An aspartate in a loop of the dioxygenase AlkB, flanked by a methionine and an isoleucine, marks the site considered here, which also takes in several strands and the N-terminal segment. The binder is a nanobody of 124 residues, numbered sequentially rather than by an antibody scheme. All structures and effects on binding are computed estimates, and none has been tested by experiment.

AlkB target: MQISDLYLLNLPQASVYYLPNWLNASRASDLEQRLRDELDWHQGDVKVFGRWHKTPRLQAWHGDPDVQYRYSGKTLNAMPWTPALDNLRFELQKMDIATNAVLANLYRDGNDKMGWHSDNEPELGEQPVIASVSLGAERDFLLRHRKLQHKCSLTLKHGSLLVMSGDTQHYWQHSLPVRKKVSESRINLTFRRLRD

Starting nanobody: QVQLQESGGGLVQAGDSLRLSCAASGRTNRLLVMGWFRQAPGKEREFVAGISLITGVPHYADFVKGRFTISRDNVKNTVYLQMNSLKPEDTAVYYCAAADRFGDYYDPDSYDYWGQGTQVTVSS

Modelled complex:
Amino acid sequence: MQISDLYLLNLPQASVYYLPNWLNASRASDLEQRLRDELDWHQGDVKVFGRWHKTPRLQAWHGDPDVQYRYSGKTLNAMPWTPALDNLRFELQKMDIATNAVLANLYRDGNDKMGWHSDNEPELGEQPVIASVSLGAERDFLLRHRKLQHKCSLTLKHGSLLVMSGDTQHYWQHSLPVRKKVSESRINLTFRRLRD
Amino acid sequence: QVQLQESGGGLVQAGDSLRLSCAASGRTNRLLVMGWFRQAPGKEREFVAGISLITGVPHYADFVKGRFTISRDNVKNTVYLQMNSLKPEDTAVYYCAAADRFGDYYDPDSYDYWGQGTQVTVSS
């Protein structure tokens, strides 16, 4: 694995690495098209202020056999790895990033979003390693500290990898805000290791 | 280029603890792995512990058996080796190593940068 660009974000109580050119443009574009066509995209549910709403994006779950994940109060059973997703898992394993599940999110255009949250479900453990692959349209990714007055904005590029580890999910939240000028779609693949 | 500076070595008695530090300076933005090796007189340099700077996932040689803990502080570009329950056979020069690629943590040839070493001596 050759990594030519790697950025550590200088954030207190976090470990966030950004690799803008993890996949070359040709491979990233082929992968985006393949995943768009082959994954079973559906609109999920999220509970906001005690009421259920459809998520402002489409989703697909994949992983090892019998992997279960509780998300927004629902249990999701993973679909099997596809060859494309499994190839990405293998590339992450070359970087010493072991995963057994991936949440795929499709943002159809800049009106689709993800609100402020942390990836801190119990199944992820105390110090989860979250590997996020971005494909398609560039979108702004926002980070804010839960207590301190620290925030960060990062544009996630086509073919990029973002790795959050250490205590990041304990102290920080992240979001993908609306960007109405963005007309193209984005796929995000968030690889993770779920504990029993 | 990357420079590695070890500190924290010394003379201790069996059962004592020591904490080694390795500070990286220079062009550290490409580093992916840091680790510790040791070399006793007349022996080959052997792996002790390594850590992914991206994930914080540690790797240990079998002889460590839970006695040592590697950790990182990416803001300070520093890794630590907490050594507990030290034994006379732990006596060696401890070297910090780093690489800008992932490879075999156990193989010294996987690392491009080396510190000058710090002596750890454990008396009976």

Each variant is made from the parent, the best design so far, and compared with it. Target residues carry the label AlkB; all others belong to the nanobody.

## Variant 1: R30I and Y105R

Arg30 in CDR1 rests against AlkB Ser4 and hydrogen-bonds to its backbone, while Tyr105 in CDR3 hydrogen-bonds to AlkB Asp96. Modeling R30I with Y105R suggests poorer binding, so the parent stays. The variant cannot be placed reliably on the target. Both replacements remove a hydrogen-bonding residue, and either could contribute.

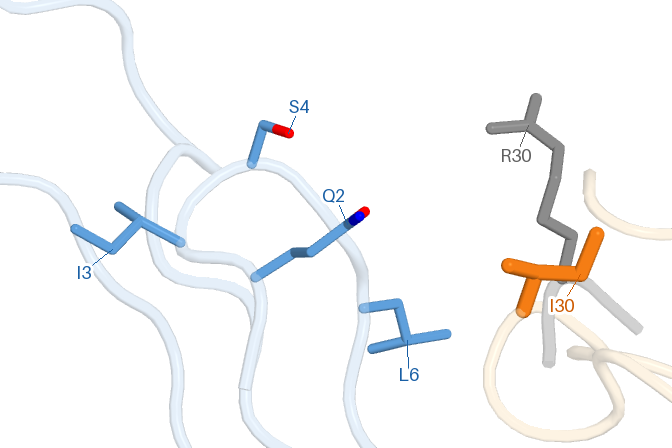
R30I near AlkB Ile3, Ser4 and Leu6, with the old side chain gray, the new one orange and target residues blue. Dashes in these pictures mark polar contacts in a single prediction; the discussion ignores those that don't recur across predictions.

## Variant 2: Y105R

Only Tyr105, the partner of AlkB Asp96, changes here. What Y105R does to this binder is lower its predicted affinity. No dependable pose emerges. Arginine might seem a natural match for aspartate, but the position of the tyrosine ring and hydroxyl probably matters more than an opposite charge.

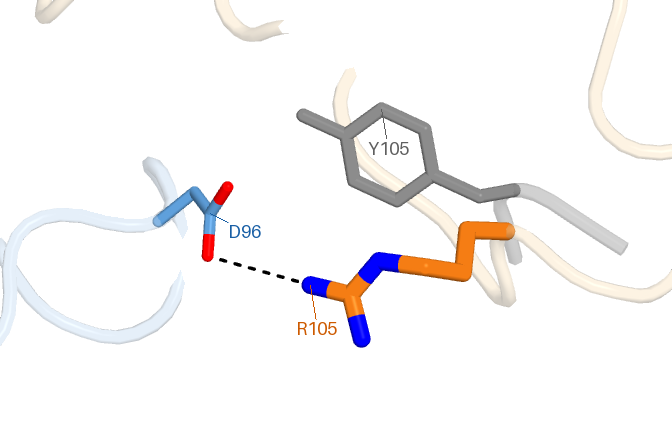
Y105R beside AlkB Asp96.

## Variant 3: I54K and T55L

In CDR2, Ile54 lies against AlkB Leu6, Tyr17 and Val163, and its backbone hydrogen-bonds to AlkB Ser165. Thr55 meets AlkB Ile97 and Val129. The computed verdict on I54K with T55L is a severely impaired binder. The new contacts are uncertain. Burying a lysine charge among hydrophobic groups is a plausible cost, although the larger leucine may share the blame.

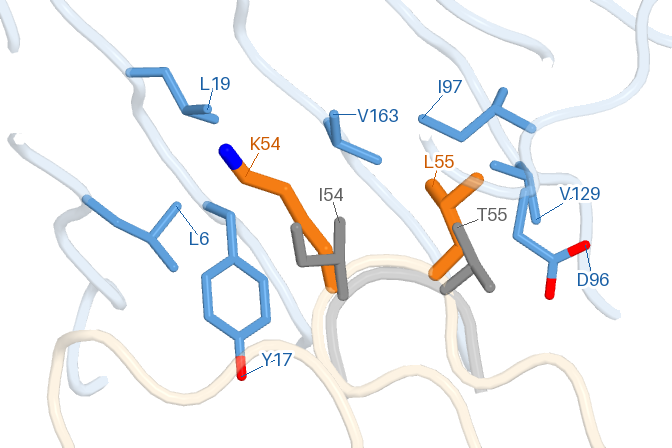
I54K and T55L, overlaid on the parent's pose, among AlkB Leu6, Tyr17, Ile97, Val129 and Val163.

## Variant 4: I54Y and F102Y

Ile54 occupies the hydrophobic patch around AlkB Tyr17, and Phe102 in CDR3 leans on AlkB Met95 and Asp96. Where I54Y and F102Y are made, predicted affinity falls steeply. The model offers no trustworthy arrangement. Both replacements add a hydroxyl that may lack a partner, and the first also adds considerable bulk.

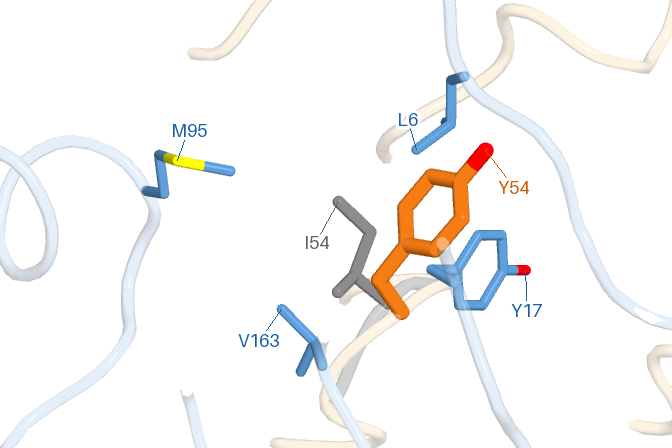
I54Y, overlaid on the parent's pose, with AlkB Leu6, Tyr17, Met95 and Val163.

## Variant 5: L31W and V57K

Leu31 in CDR1 only grazes AlkB Leu6, as Val57 in CDR2 does AlkB Asp96. With L31W and V57K, the modeled interaction keeps roughly the strength of the parent, which is retained. Trp31 brushes AlkB Leu6 and Tyr17, while Lys57 lies against AlkB Asp96 and forms a salt bridge. That bridge may only repay the cost of stripping water from its charges.

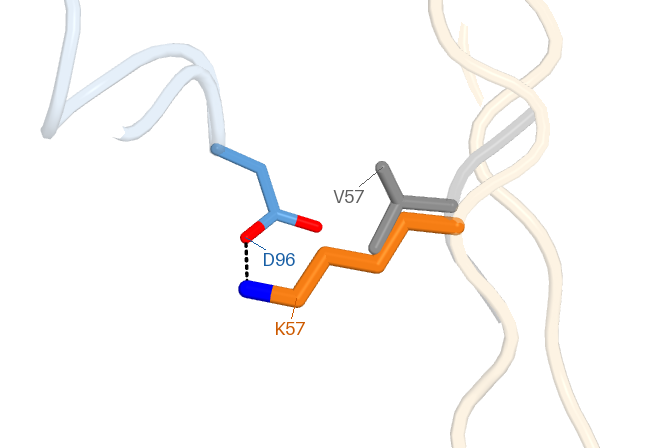
V57K beside AlkB Asp96.

## Variant 6: L32D and S52R

Leu32 in CDR1 contacts AlkB Ile3, and Ser52 in CDR2 just reaches AlkB Asp96. In the prediction, L32D with S52R appears to impair binding greatly. With no reliable pose, the cause is conjectural: aspartate is a poor partner for isoleucine, and arginine may not fit where serine does.

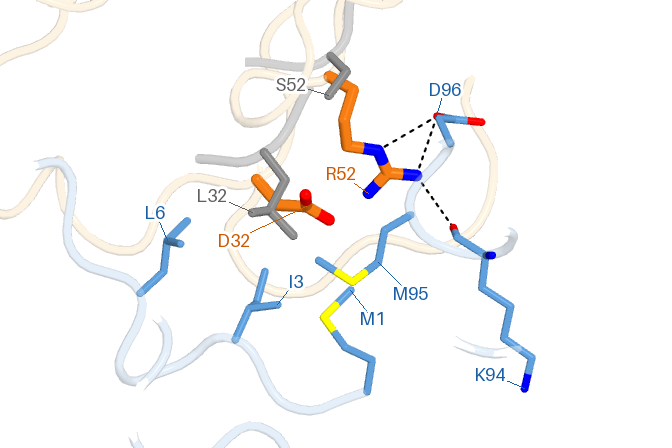
L32D and S52R with AlkB Ile3, Leu6, Met95 and Asp96.

## Variant 7: T55L and F102H

Thr55 sits against AlkB Ile97 and Val129, and Phe102 against AlkB Met95 and Asp96. Modeling T55L with F102H points to poorer binding. Neither new side chain can be located with confidence. Leucine may crowd the threonine's space, or the more polar histidine may cover the methionine less well.

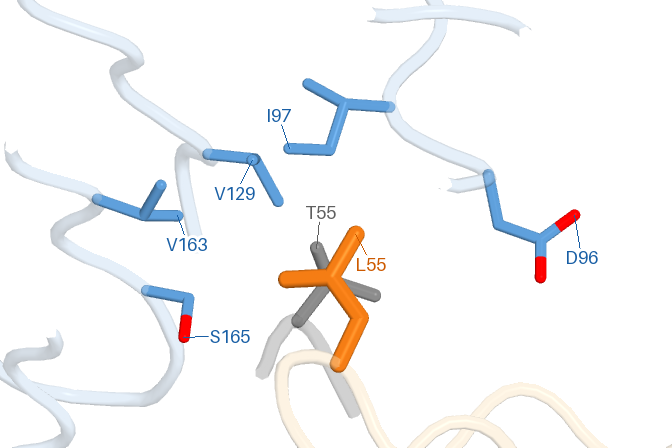
T55L among AlkB Ile97, Val129, Val163 and Ser165.

## Variant 8: I54F and Y105D

Ile54 nestles among AlkB Leu6, Tyr17 and Val163, while Tyr105 bonds to AlkB Asp96. Here is what I54F and Y105D are expected to do: lower affinity sharply. The binding geometry is unresolved. Phenylalanine is hydrophobic but may be the wrong shape, and Asp105 would probably repel the target's aspartate.

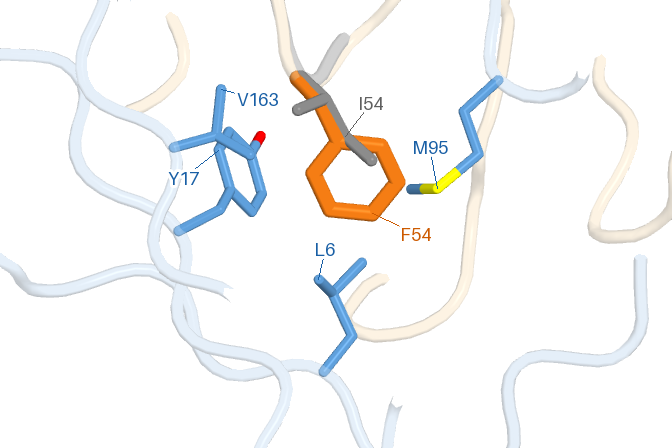
I54F, overlaid on the parent's pose, with AlkB Leu6, Tyr17, Met95 and Val163.

## Variant 9: H59Y and F102W

His59 in CDR2 hydrogen-bonds to AlkB Asp96, which Phe102 also touches. For H59Y with F102W, the predicted verdict is a much weaker binder. No convincing complex results. Both replacements enlarge rings around the same target loop, so crowding is plausible, but their effects cannot be separated.

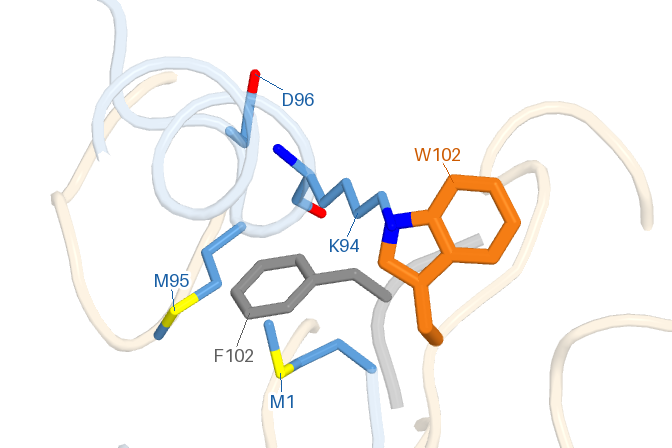
F102W, overlaid on the parent's pose, near AlkB Lys94, Met95 and Asp96.

## Variant 10: T55H

Thr55, tucked against AlkB Ile97 and Val129, now changes alone. Where T55H is made, computed affinity drops far below the parent's. Although the pose is uncertain, the loss belongs to this one position. Together with the variants containing T55L, it suggests a space suited to a small side chain.

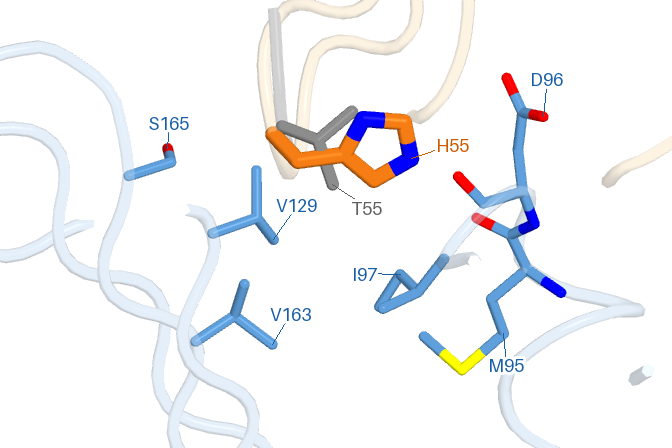
T55H, overlaid on the parent's pose, among AlkB Asp96, Ile97, Val129 and Val163.

## Variant 11: M34S

Met34 in CDR1 has no lasting contact with the target. With M34S, the modeled interaction gains strength, and this variant becomes the parent. Ser34 makes no steady contact either, and Arg30 loses its hydrogen bond to AlkB Ser4, so the contacts do not explain the gain. This position usually faces the nanobody core, where a smaller residue might let CDR1 settle differently.

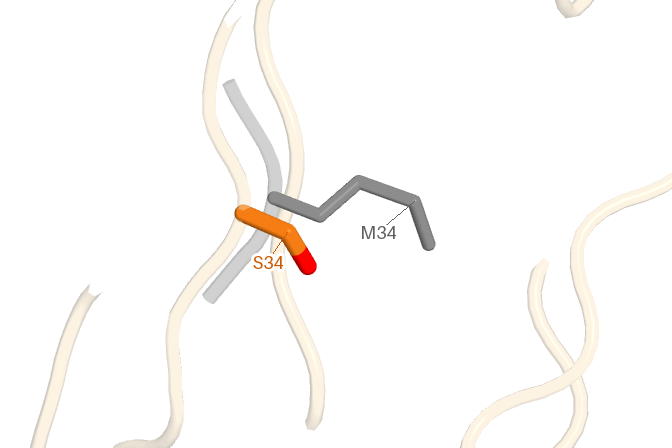
M34S, with no target residue close enough to be drawn.

## Variant 12: F102E and Y105A

Phe102 covers AlkB Met95 and Asp96, and Tyr105 hydrogen-bonds to that aspartate. F102E with Y105A appears to impair predicted binding severely, so the M34S parent stands. The model cannot position the variant reliably. Losing both rings probably removes useful packing, while glutamate brings a like charge toward AlkB Asp96.

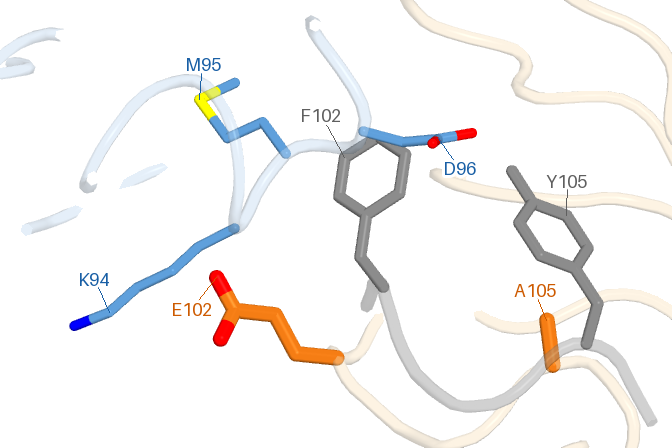
F102E and Y105A, overlaid on the parent's pose, near AlkB Lys94, Met95 and Asp96.

## Variant 13: L32Y and L53V

Leu32 touches AlkB Ile3, and the backbone of Leu53 in CDR2 hydrogen-bonds to AlkB Tyr17. Modeling L32Y with L53V suggests better binding, and both replacements are carried forward.

Tyr32 hydrogen-bonds to the backbone of AlkB Ser4 and rests on AlkB Leu6. Val53 lies against AlkB Tyr17 in place of the backbone bond. Elsewhere, Asn29 gains a main-chain hydrogen bond with the backbone of AlkB Leu6, and Arg30 gains packing and a salt bridge with AlkB Asp5. Framework Arg72 loses its hydrogen bonds to AlkB Ser15 and Ser165, but the closer hold on the N-terminal segment seems to outweigh this.

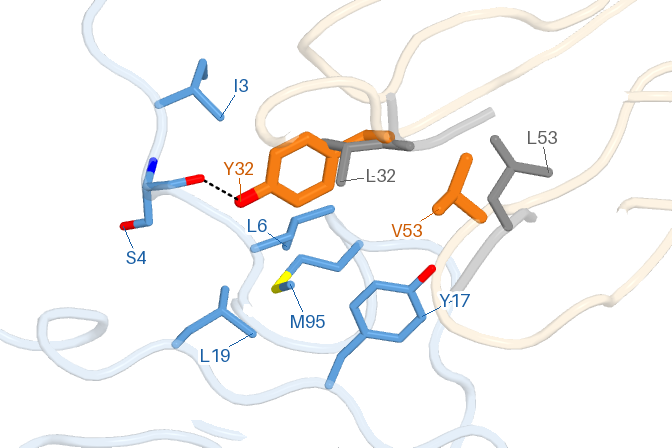
L32Y and L53V with AlkB Ile3, Ser4, Leu6 and Tyr17.

## Variant 14: V57T and D100E

In this parent, Val57 has no persistent target contact, and Asp100 in CDR3 skims AlkB Ile3. What V57T and D100E do together is raise predicted affinity, and both join the parent. Thr57 lightly touches AlkB Asp96, and Glu100 still only skims AlkB Ile3. Such marginal contacts do not account for the gain, and neither replacement can be credited alone.

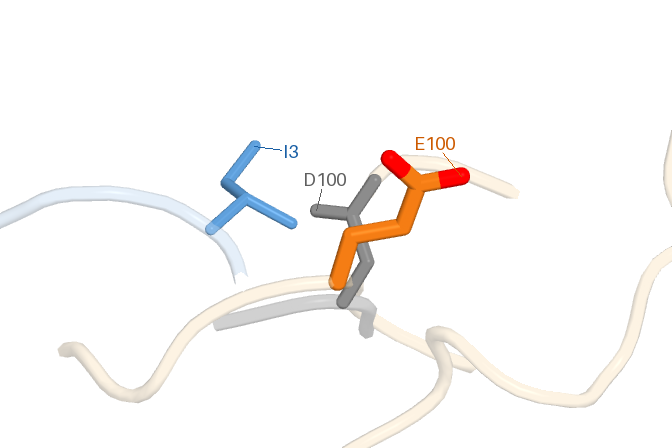
D100E near AlkB Ile3.

## Variant 15: V53L

Val53 lies against AlkB Tyr17, and V53L restores the original leucine. The computed verdict is a greatly impaired binder, so valine stays. Leu53 recovers the backbone hydrogen bond to AlkB Tyr17 but gives up the packing, while Ile54 regains contact with AlkB Val163. In this setting, the snug fit of the shorter side chain is apparently worth more than both restored contacts.

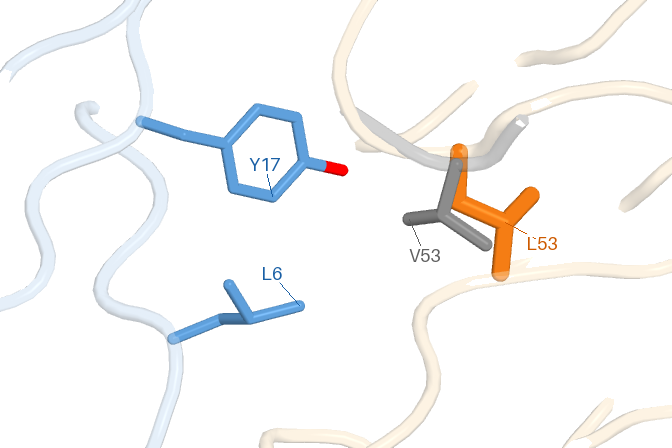
V53L beside AlkB Leu6 and Tyr17.

## Variant 16: R30K and S52I

Arg30 lies along AlkB Asp5 in a salt bridge, and Ser52 scarcely meets AlkB Asp96. Where R30K and S52I are made, expected affinity falls sharply, and neither is kept.

Lys30 preserves the bridge and adds a hydrogen bond to the backbone of AlkB Ser4, while Ile52 presses on AlkB Asp96. New hydrogen bonds also join the Val53 backbone to AlkB Tyr17 and Asn74 to AlkB Ser15. However, Tyr32 loses its hold on AlkB Ser4 and Leu6, and Asn29 loses its backbone bond. Either replacement may shift the nanobody enough to trade valuable CDR1 contacts for poorer ones.

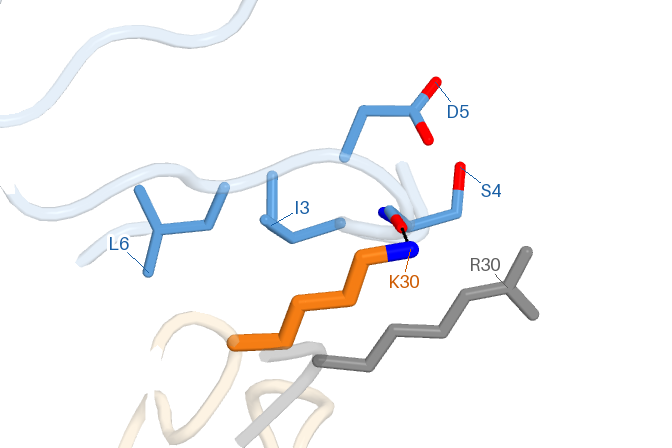
R30K with AlkB Ile3, Ser4, Asp5 and Leu6.

## Variant 17: Y32L

In the parent, Tyr32 bonds to the backbone of AlkB Ser4 and contacts AlkB Leu6 and Leu19. With Y32L, the modeled interaction loses strength, so tyrosine stays. Leu32 returns to AlkB Ile3 and Ile54 regains AlkB Val163, but Arg30 loses its salt bridge to AlkB Asp5. By combining a ring with a hydroxyl, tyrosine probably both grips the N-terminal segment and aligns it for Arg30.

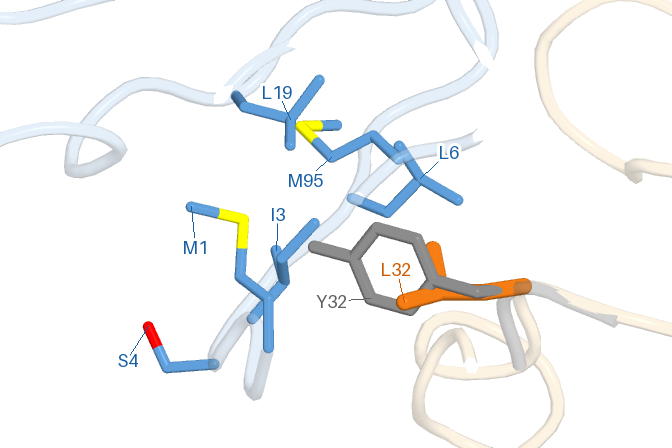
Y32L with AlkB Ile3, Ser4, Leu6 and Leu19.

## What the predictions favor

The best design is variant 14, which carries L32Y, M34S, L53V, V57T and D100E. It is predicted to bind far better than the starting nanobody, and its interface is modeled with confidence.

Final nanobody: QVQLQESGGGLVQAGDSLRLSCAASGRTNRLYVSGWFRQAPGKEREFVAGISVITGTPHYADFVKGRFTISRDNVKNTVYLQMNSLKPEDTAVYYCAAAERFGDYYDPDSYDYWGQGTQVTVSS

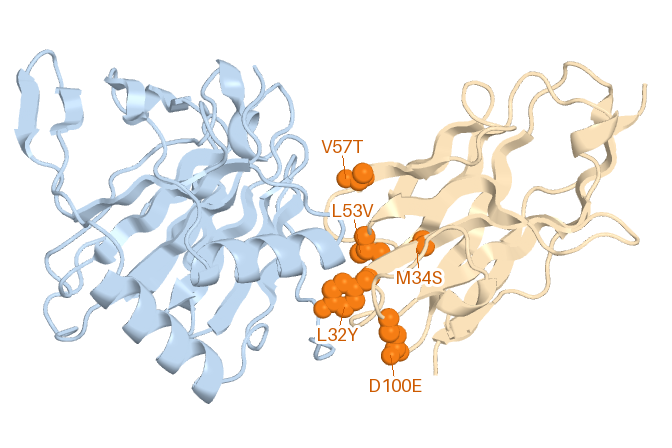
The final complex, with AlkB pale blue, the nanobody pale orange and side chains that differ from the start as orange spheres.

The predictions favor a binder that engages three parts of the site. Along the target's N-terminal segment, they favor tyrosine at position 32, supported by backbone pairing from Asn29 and a salt bridge from Arg30. On the hydrophobic surface formed by AlkB Tyr17, Leu6, Ile97 and Val129, they favor the compact, beta-branched Val53, Ile54 and Thr55, with framework Asn74 hydrogen-bonding to the tyrosine. Around AlkB Asp96, they favor hydrogen bonds from His59 and Tyr105, beside the nonpolar ring of Phe102. Ser34 and the pair of Thr57 and Glu100 also help in the models, for reasons the contacts leave open.

The clearest things to avoid are leucine at 32 or 53, histidine at 55 and arginine at 105. Paired replacements also argue, less directly, against bulk at 52, charge or aromatic rings at 54, and acidic residues facing AlkB Asp96. An added contact alone does not ensure better predicted binding; this target seems to reward side chains that fit without disturbing their neighbors.